Engineer: The target is a DUF6894 domain-containing protein from Caulobacter flavus. Its site spans a helical surface and neighboring strands and loops, and the binder is a nanobody.

Target sequence: MCSRLSQELRVALYFFHTETADSLADEDGVELPSCIAACEMAIKVAGELMRDGASTFWATRPWKVTVTDGKGLILLEIEICGYAAPAFPH

Starting nanobody: QVQLVESGGGLVQPGGSLRLSCVASGFSIEVYRMNWFRQAPGKEREFVAGVSAGGGSTYYADSVKGRFTVSRDDAKNTVYLQMNSLKPEDTGVYYCKRKFLSRSKDLWGQGTQVTVSS

Predicted complex (target, then binder):
């Protein structure tokens, strides 16, 4: 996906919106050199959400990271989910 | 655990320069916007400078624009504030702070004292 959107052109502004227990729009954006860099940053953002919010994940899943351009066009989404197996104690 | 530690403060004469460092441990600064704040005695903590995640944008309070330069080195997990042409009104404790997108979970350093006086 990211390689098809990758450009050799100029730096662009990407916005990283997150949905966990709440929905938070990224008002600031992150200046990155390419779509590939934005894909990698989206993964890093998802990782930090999981590190920071581990205690609330199971009650608030699924989580989502949505990357948009400056016009609000959705470029990619990451959905983070998990499932307890039937053997999991209650 | 996670922490931010500022260093590089000190006593300097008006017109002098200092370079502050903020070293993060327990997390990577890469996904965070990193900000510097300062607090003068008897005053509220005020924004000084910030640098976006990825390093593409920098922000400055009007009172320091043209004199201070904020930068980041994500490989060293460190943020810098180069302070030139220092004035007595720049005196205060300088704090480093991280911001993860629009989330409210703040982490502040303990601060480093900067004193500008003759």
């Amino acid at each position: 996906m990211c390689s098809r959107l990758s450009q050799e052109l100029r730096v662009a502004l990407y916005f990283f919106h997150t949905e966990t227990a709440d929905s938070l729009a990224d008002e600031d954006g992150v200046e990155l050199p390419s779509c590939i860099a934005a894909c990698e940053m989206a993964i890093k953002v998802a990782g930090e959400l999981m590190r920071d919010g581990a205690s609330t994940f199971w009650a608030t899943r699924p989580w989502k990271v949505t990357v948009t351009d400056g016009k609000g066009l959705i470029l990619l989404e990451i959905e983070i989910c998990g499932y307890a197996a039937p053997a999991f104690p209650h | 655990q996670v922490q931010l530690v500022e260093s590089g403060g000190g006593l300097v004469q008006p017109g002098g320069s200092l370079r502050l460092s903020c070293v993060a441990s327990g997390f990577s600064i890469e996904v965070y916007r990193m900000n510097w704040f300062r607090q003068a005695p008897g005053k509220e903590r005020e924004f000084v400078a910030g640098v976006s995640a990825g390093g593409g944008s920098t922000y400055y309070a009007d009172s320091v624009k043209g004199r201070f330069t904020v930068s980041r080195d994500d490989a060293k997990n460190t943020v810098y504030l180069q302070m030139n042409s220092l004035k007595p009104e720049d005196t205060g404790v300088y704090y480093c702070k991280r911001k993860f997108l629009s989330r409210s979970k703040d982490l502040w350093g303990q601060g480093t004292q900067v004193t500008v006086s003759s």

Analyst: Every structure and outcome here is a prediction, and none rests on a binding measurement. Numbering is sequential along each chain, with no antibody scheme. Each step modifies the baseline, meaning the best design so far.

Engineer: The first step is R33N+A53S. In the binder, Arg33 of CDR1 has no steady contact, while Ala53 of CDR2 rests against target Val30. What happens?

Analyst: The calculation strongly disfavors the pair and finds no reliable binding pose. A polar serine may suit Val30 poorly, or Arg33 may matter indirectly, but the substitutions cannot be judged separately. Neither is kept.

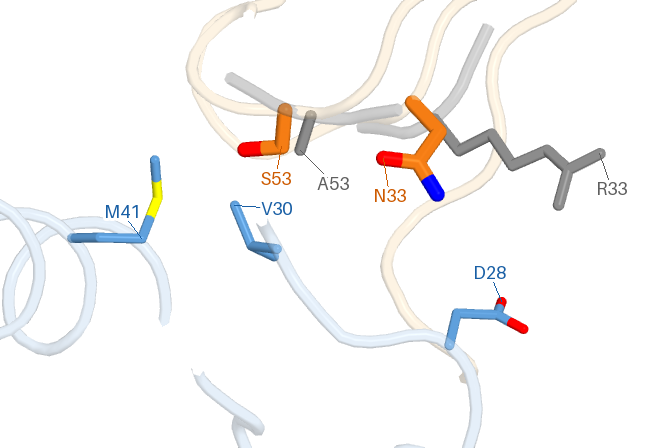
R33N+A53S near target Asp28, Val30 and Met41, with old side chains gray, new ones orange and target residues blue. Dashes in these pictures mark polar contacts in a single prediction; only those that persist from model to model count as bonds in the text.

Engineer: What about S102I in CDR3? The serine hydrogen-bonds to the backbone of target Ala25.

Analyst: It is predicted to bind more weakly and is dropped. Its placement is uncertain, though isoleucine's bulk and missing hydroxyl may suit this polar spot poorly.

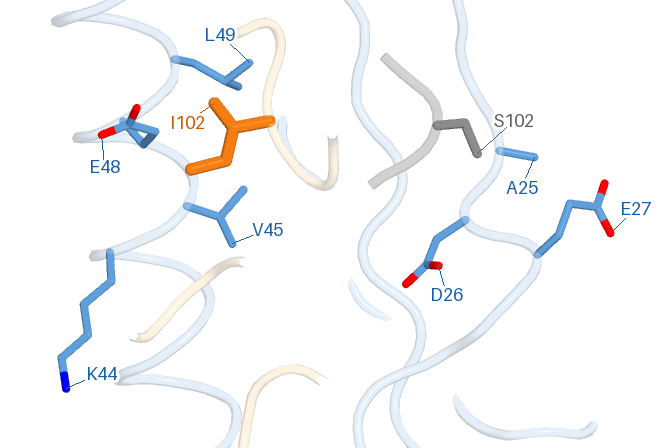
S102I laid onto the earlier pose, near target Ala25, Asp26 and Glu27.

Engineer: And G54S, at a CDR2 glycine with no consistent target contact?

Analyst: This is disfavored by the calculation, so glycine stays. The serine gains a hydrogen bond to the backbone of target Glu31, which does not explain the result. Perhaps the loop needs glycine's backbone freedom.

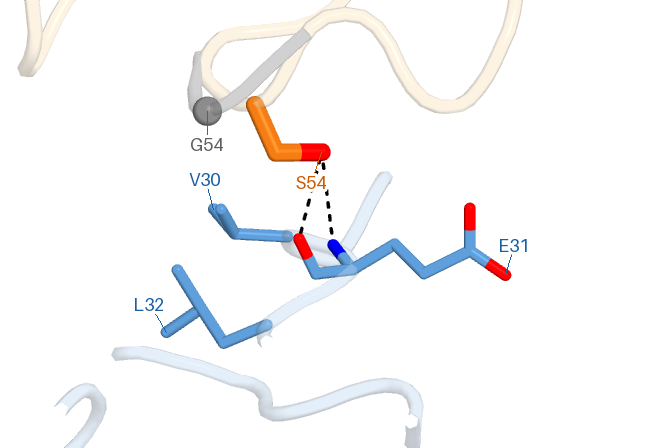
G54S beside target Val30, Glu31 and Leu32.

Engineer: Binder Val31 in CDR1 nestles against the target helix at Met41, Lys44, Val45 and Glu48. How does V31Y fare?

Analyst: Predicted binding is far weaker, and valine stays. No convincing pose emerges, possibly because the aromatic ring is too large for a position so close to the helix.

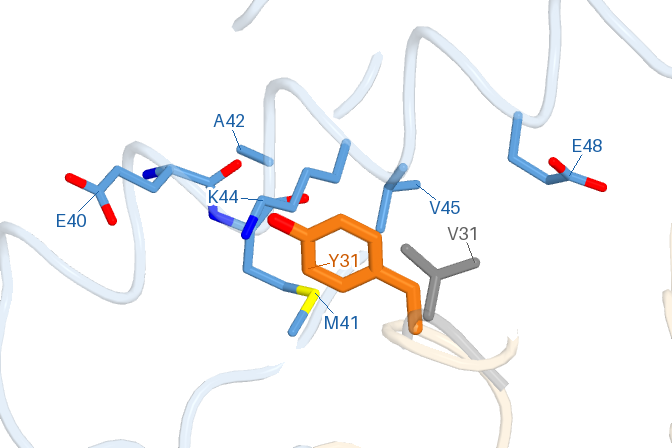
V31Y laid onto the earlier pose, near target Met41, Lys44, Val45 and Glu48.

Engineer: What does A53P do, where the alanine meets target Val30?

Analyst: It is predicted to bind more tightly and becomes the baseline. Proline keeps the Val30 contact, and binder Ser102 gains a hydrogen bond to target Asp26. The ring may steady CDR2 while preserving a small nonpolar surface.

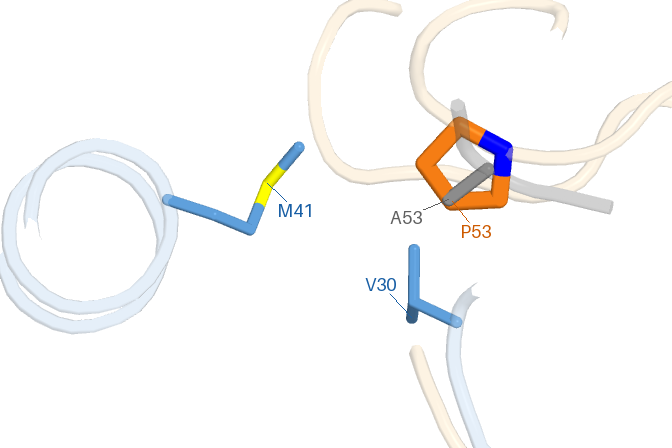
A53P beside target Val30 and Met41.

Engineer: With Pro53 in place, what about V31I? The valine still touches target Met41, Lys44, Val45 and Glu48.

Analyst: The calculation disfavors it, leaving the baseline unchanged. Isoleucine keeps those contacts except Val45. Binder Lys99 also loses its salt bridge to target Asp28, and binder Ser102 its bond to Asp26, so the extra carbon may nudge the nanobody out of register.

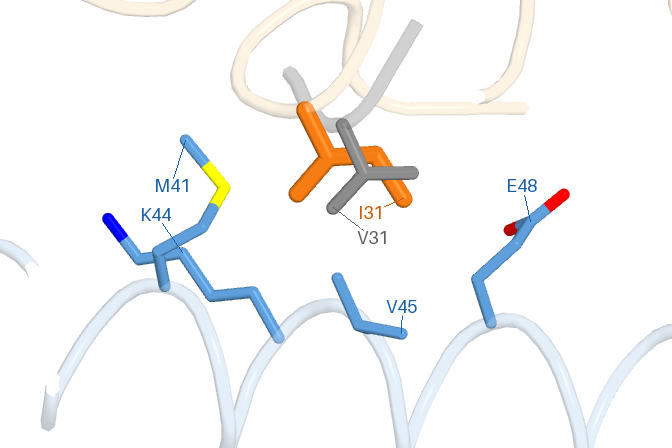
V31I beside target Met41, Lys44, Val45 and Glu48.

Engineer: Binder Ser102 hydrogen-bonds to target Asp26 and the Glu27 backbone. What comes of S102G?

Analyst: Predicted binding is about the same, and serine is retained. Glycine only grazes target Leu24, while binder Arg103 gains a hydrogen bond to the backbone of target Thr18, which may offset the lost bonds.

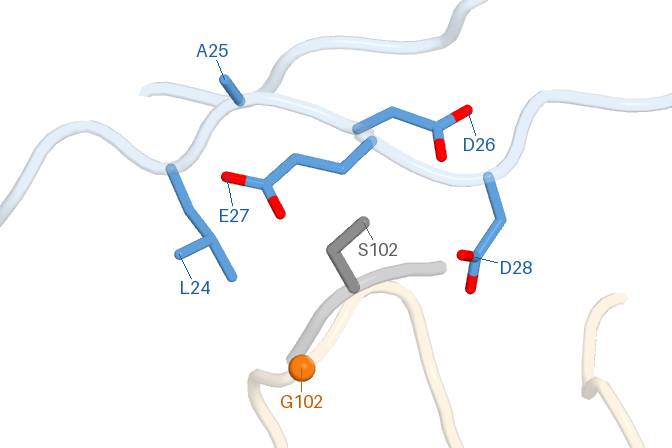
S102G near target Leu24, Asp26 and Glu27.

Engineer: And L101R, at the CDR3 leucine lying against target Phe16?

Analyst: It is heavily disfavored by the calculation and set aside. Arginine hydrogen-bonds to the target's Phe16 backbone and touches Thr18, Leu24 and Val45. Target Glu48 gains a bond from the binder's Ser28 backbone but loses that from Tyr32, and binder Phe100 leaves target Val45. Fitting a long, charged side chain into these largely nonpolar surroundings probably disturbs its neighbors.

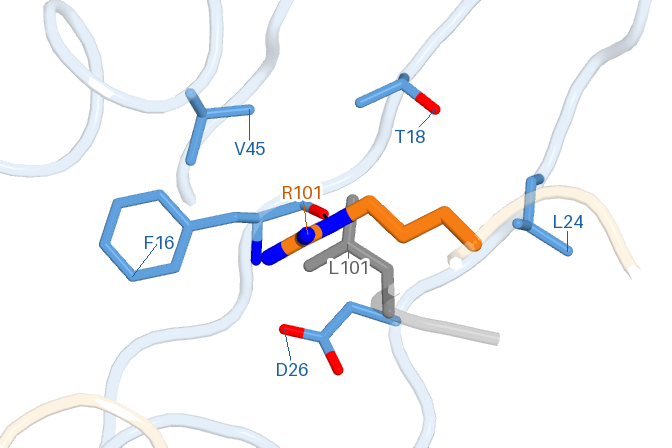
L101R near target Phe16, Thr18, Leu24 and Val45, with the old binder laid onto the new pose.

Engineer: How about V31I+S102T? The valine sits on the target helix, and the serine bonds to target Asp26 and Glu27.

Analyst: Weaker binding is predicted, so neither carries forward. Isoleucine again misses target Val45, and threonine touches Asp26 without serine's hydrogen bonds. V31I is also disfavored alone, so threonine's share is unclear.

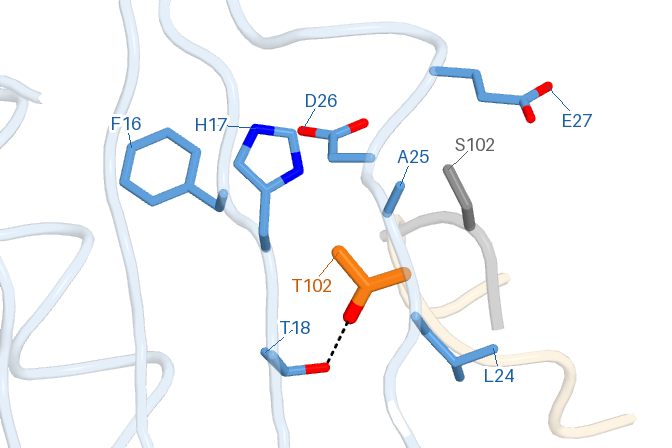
S102T near target Leu24, Ala25, Asp26 and Glu27.

Engineer: What about V31I+F100R? The valine has its usual helix contacts, and Phe100 in CDR3 covers target Val45, Glu48 and Leu49.

Analyst: The calculation favors this pair, and both join Pro53 in the baseline. The pose shifts: Ile31 touches target Met41, Lys44, Val45 and Glu48, while Arg100 lies against target Leu24. Binder Arg33 and Arg98 gain salt bridges to target Asp28 and Asp52, respectively. Binder Leu101 leaves target Phe16, and binder Ser102 loses its hydrogen bonds.

Since V31I alone is disfavored, F100R appears to make the difference, at least alongside isoleucine. It forms no salt bridge itself, so the benefit may come from a pose that pairs other arginines with the target's acids.

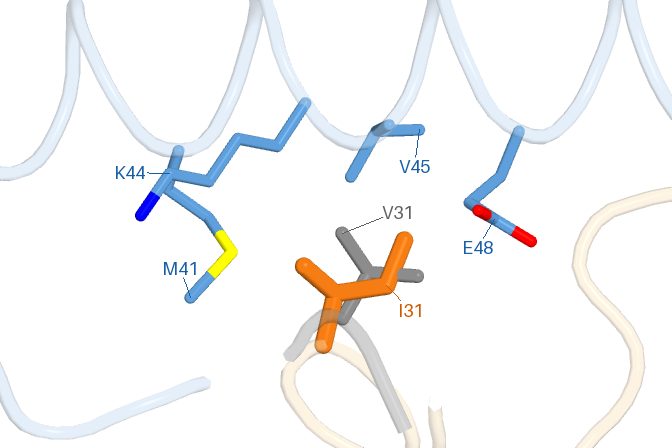
V31I with target Met41, Lys44, Val45 and Glu48.

Engineer: Lys99 in CDR3 now forms salt bridges with target Asp26 and Asp28. What does K99H do?

Analyst: It is predicted to bind far more weakly, and lysine stays. There is no dependable pose. Histidine is shorter and mostly neutral, so it probably cannot serve those aspartates as lysine does.

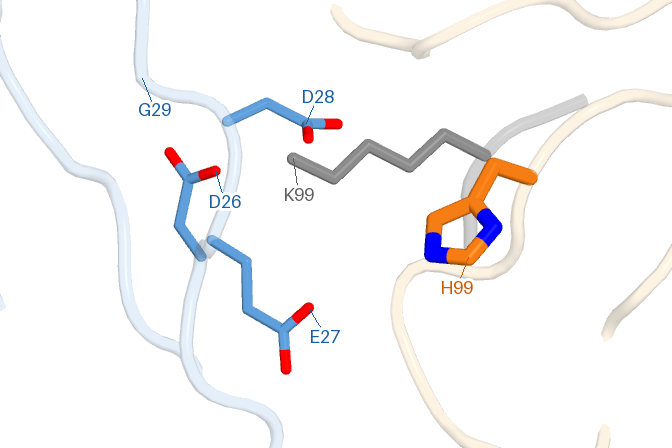
K99H near target Asp26, Glu27 and Asp28.

Engineer: And S102G on this baseline, where the serine only brushes target Thr18, Thr20, Leu24 and Leu49?

Analyst: Here the calculation strongly disfavors it, and serine remains. No clear pose is found, and such light contacts do not explain why. Glycine's flexibility, tolerated earlier, may unsettle CDR3 in the shifted arrangement.

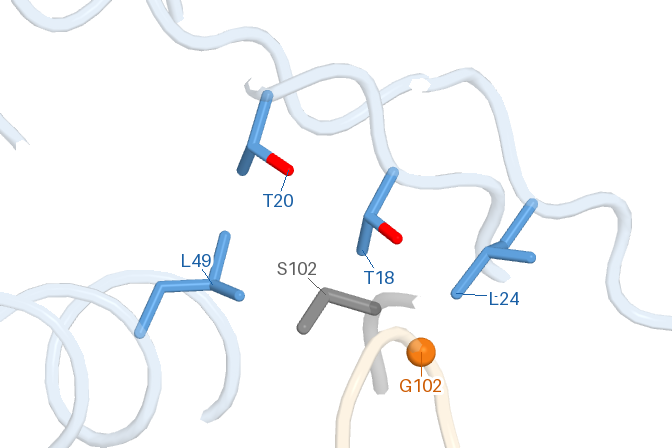
S102G near target Thr18, Thr20, Leu24 and Leu49.

Engineer: Gly56 in CDR2 just skims target Glu31. How does G56S compare?

Analyst: The prediction is essentially unchanged, so the baseline stands. Serine makes the same faint contact, suggesting that this peripheral position has room for it but nothing to offer its hydroxyl.

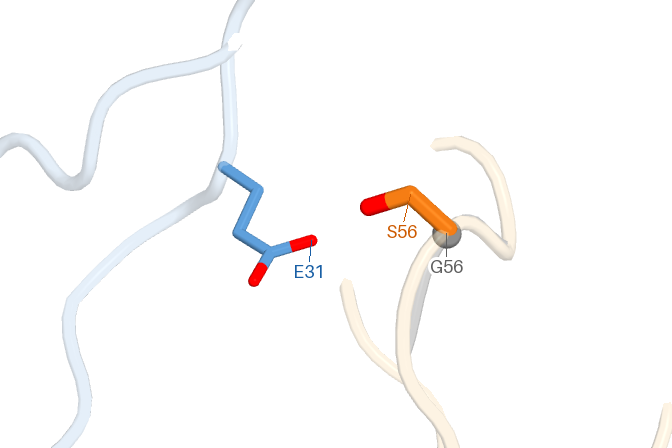
G56S beside target Glu31.

Engineer: What about L101T? The leucine's backbone hydrogen-bonds to target Thr18.

Analyst: Much weaker binding is predicted, and leucine is kept. The variant has no trustworthy pose. Threonine could make the same backbone bond, so leucine's larger nonpolar side chain is probably what matters, which also fits L101R.

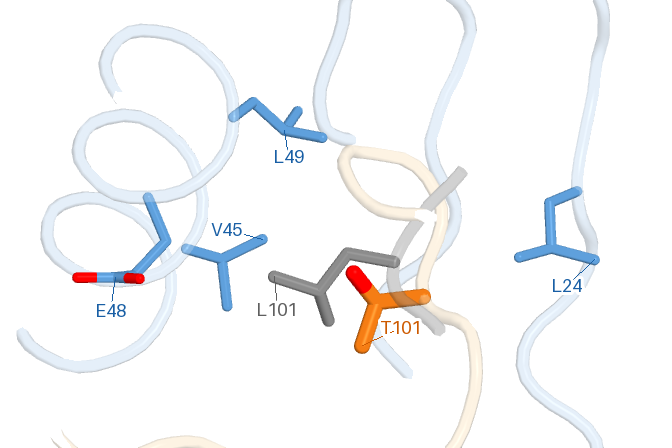
L101T laid onto the earlier pose, near target Leu24, Val45 and Leu49.

Engineer: And I31Y+R98Q? Binder Ile31 sits on the target helix, and Arg98 in CDR3 pairs with target Asp52.

Analyst: The pair is strongly disfavored by the calculation and discarded, with no settled pose. Glutamine cannot form the salt bridge, but tyrosine at position 31 is already disfavored in the starting design, so the cost of R98Q is unknown.

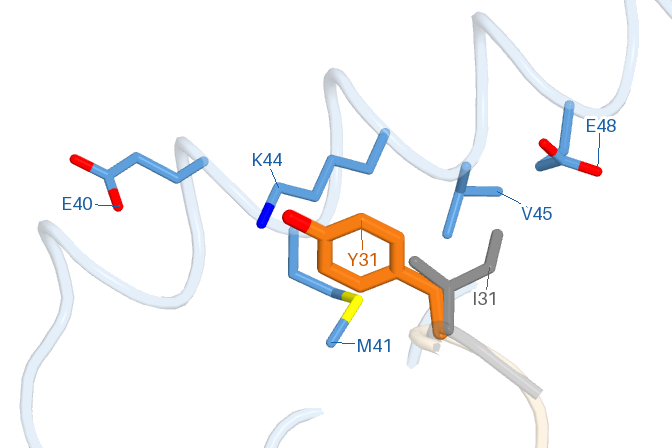
I31Y laid onto the earlier pose, near target Met41, Lys44, Val45 and Glu48.

Engineer: What does I31F do, where isoleucine meets target Met41, Lys44, Val45 and Glu48?

Analyst: It is predicted to bind much more weakly, so isoleucine stays. Again the nanobody cannot be placed reliably. Phenylalanine lacks tyrosine's hydroxyl, which points to ring bulk as their shared problem.

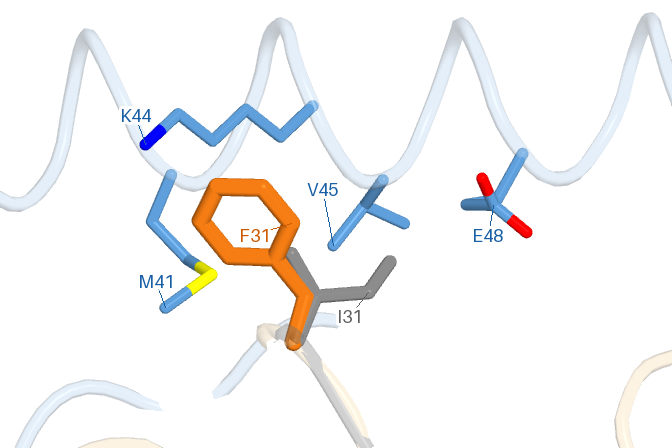
I31F laid onto the earlier pose, near target Met41, Lys44, Val45 and Glu48.

Engineer: Gly26 in CDR1 makes glancing contact with target Arg51. What about G26I?

Analyst: It is favored by the calculation and enters the baseline. Isoleucine still only grazes Arg51, so the contacts leave the gain unexplained. An effect on the shape of CDR1 is possible.

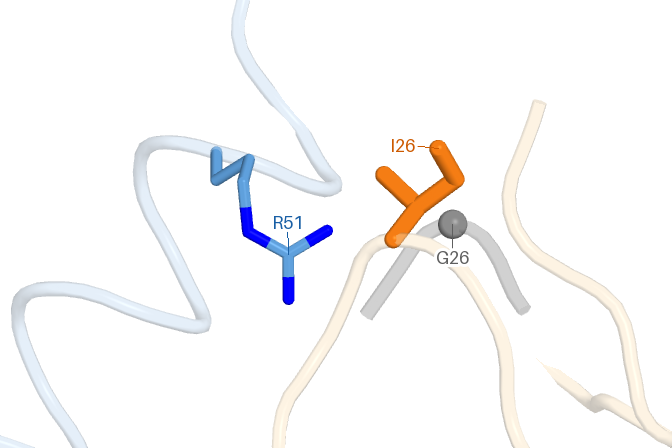
G26I beside target Arg51.

Engineer: Which design comes out best overall?

Analyst: The one carrying G26I+V31I+A53P+F100R. It is predicted to bind far more tightly than the start, with a confidently modelled interface.

Final nanobody: QVQLVESGGGLVQPGGSLRLSCVASIFSIEIYRMNWFRQAPGKEREFVAGVSPGGGSTYYADSVKGRFTVSRDDAKNTVYLQMNSLKPEDTGVYYCKRKRLSRSKDLWGQGTQVTVSS

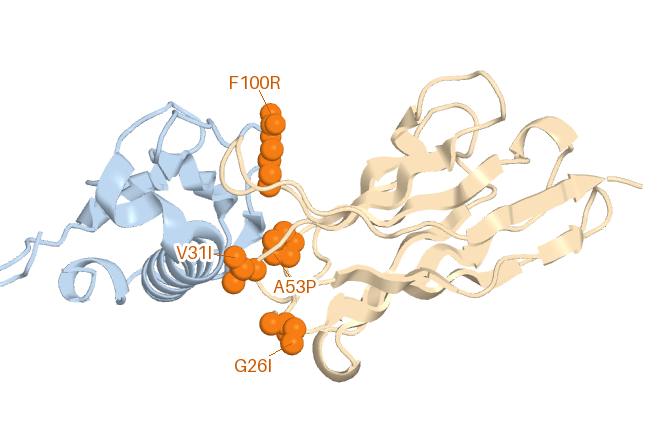
The final complex, with the target pale blue, the binder pale orange and side chains that differ from the start as orange spheres.

Engineer: What does this target want from a binder?

Analyst: On the target helix, the predictions favor a medium-sized aliphatic residue at binder position 31: valine in the original pose, or isoleucine together with Arg100. Beside it, binder Glu30 pairs with target Lys44, and binder Tyr32 hydrogen-bonds to target Glu48, though neither is varied.

They also favor long, positive side chains facing the target's acids: binder Lys99 with Asp26 and Asp28, Arg33 with Asp28, and Arg98 with Asp52, despite the nearby like charge of target Arg51. Binder Arg100 and Arg103 lie against target Leu24. Nonpolar packing comes from binder Pro53 on target Val30 and binder Leu101 on target Val45, while isoleucine is preferred to glycine at binder position 26 for unclear reasons.

In the binder, the predictions argue against aromatic rings at 31, histidine at 99, charged or small polar residues at 101, and serine at 54. No tested replacement improves on Ser102, where glycine is tolerated only before the pose shifts.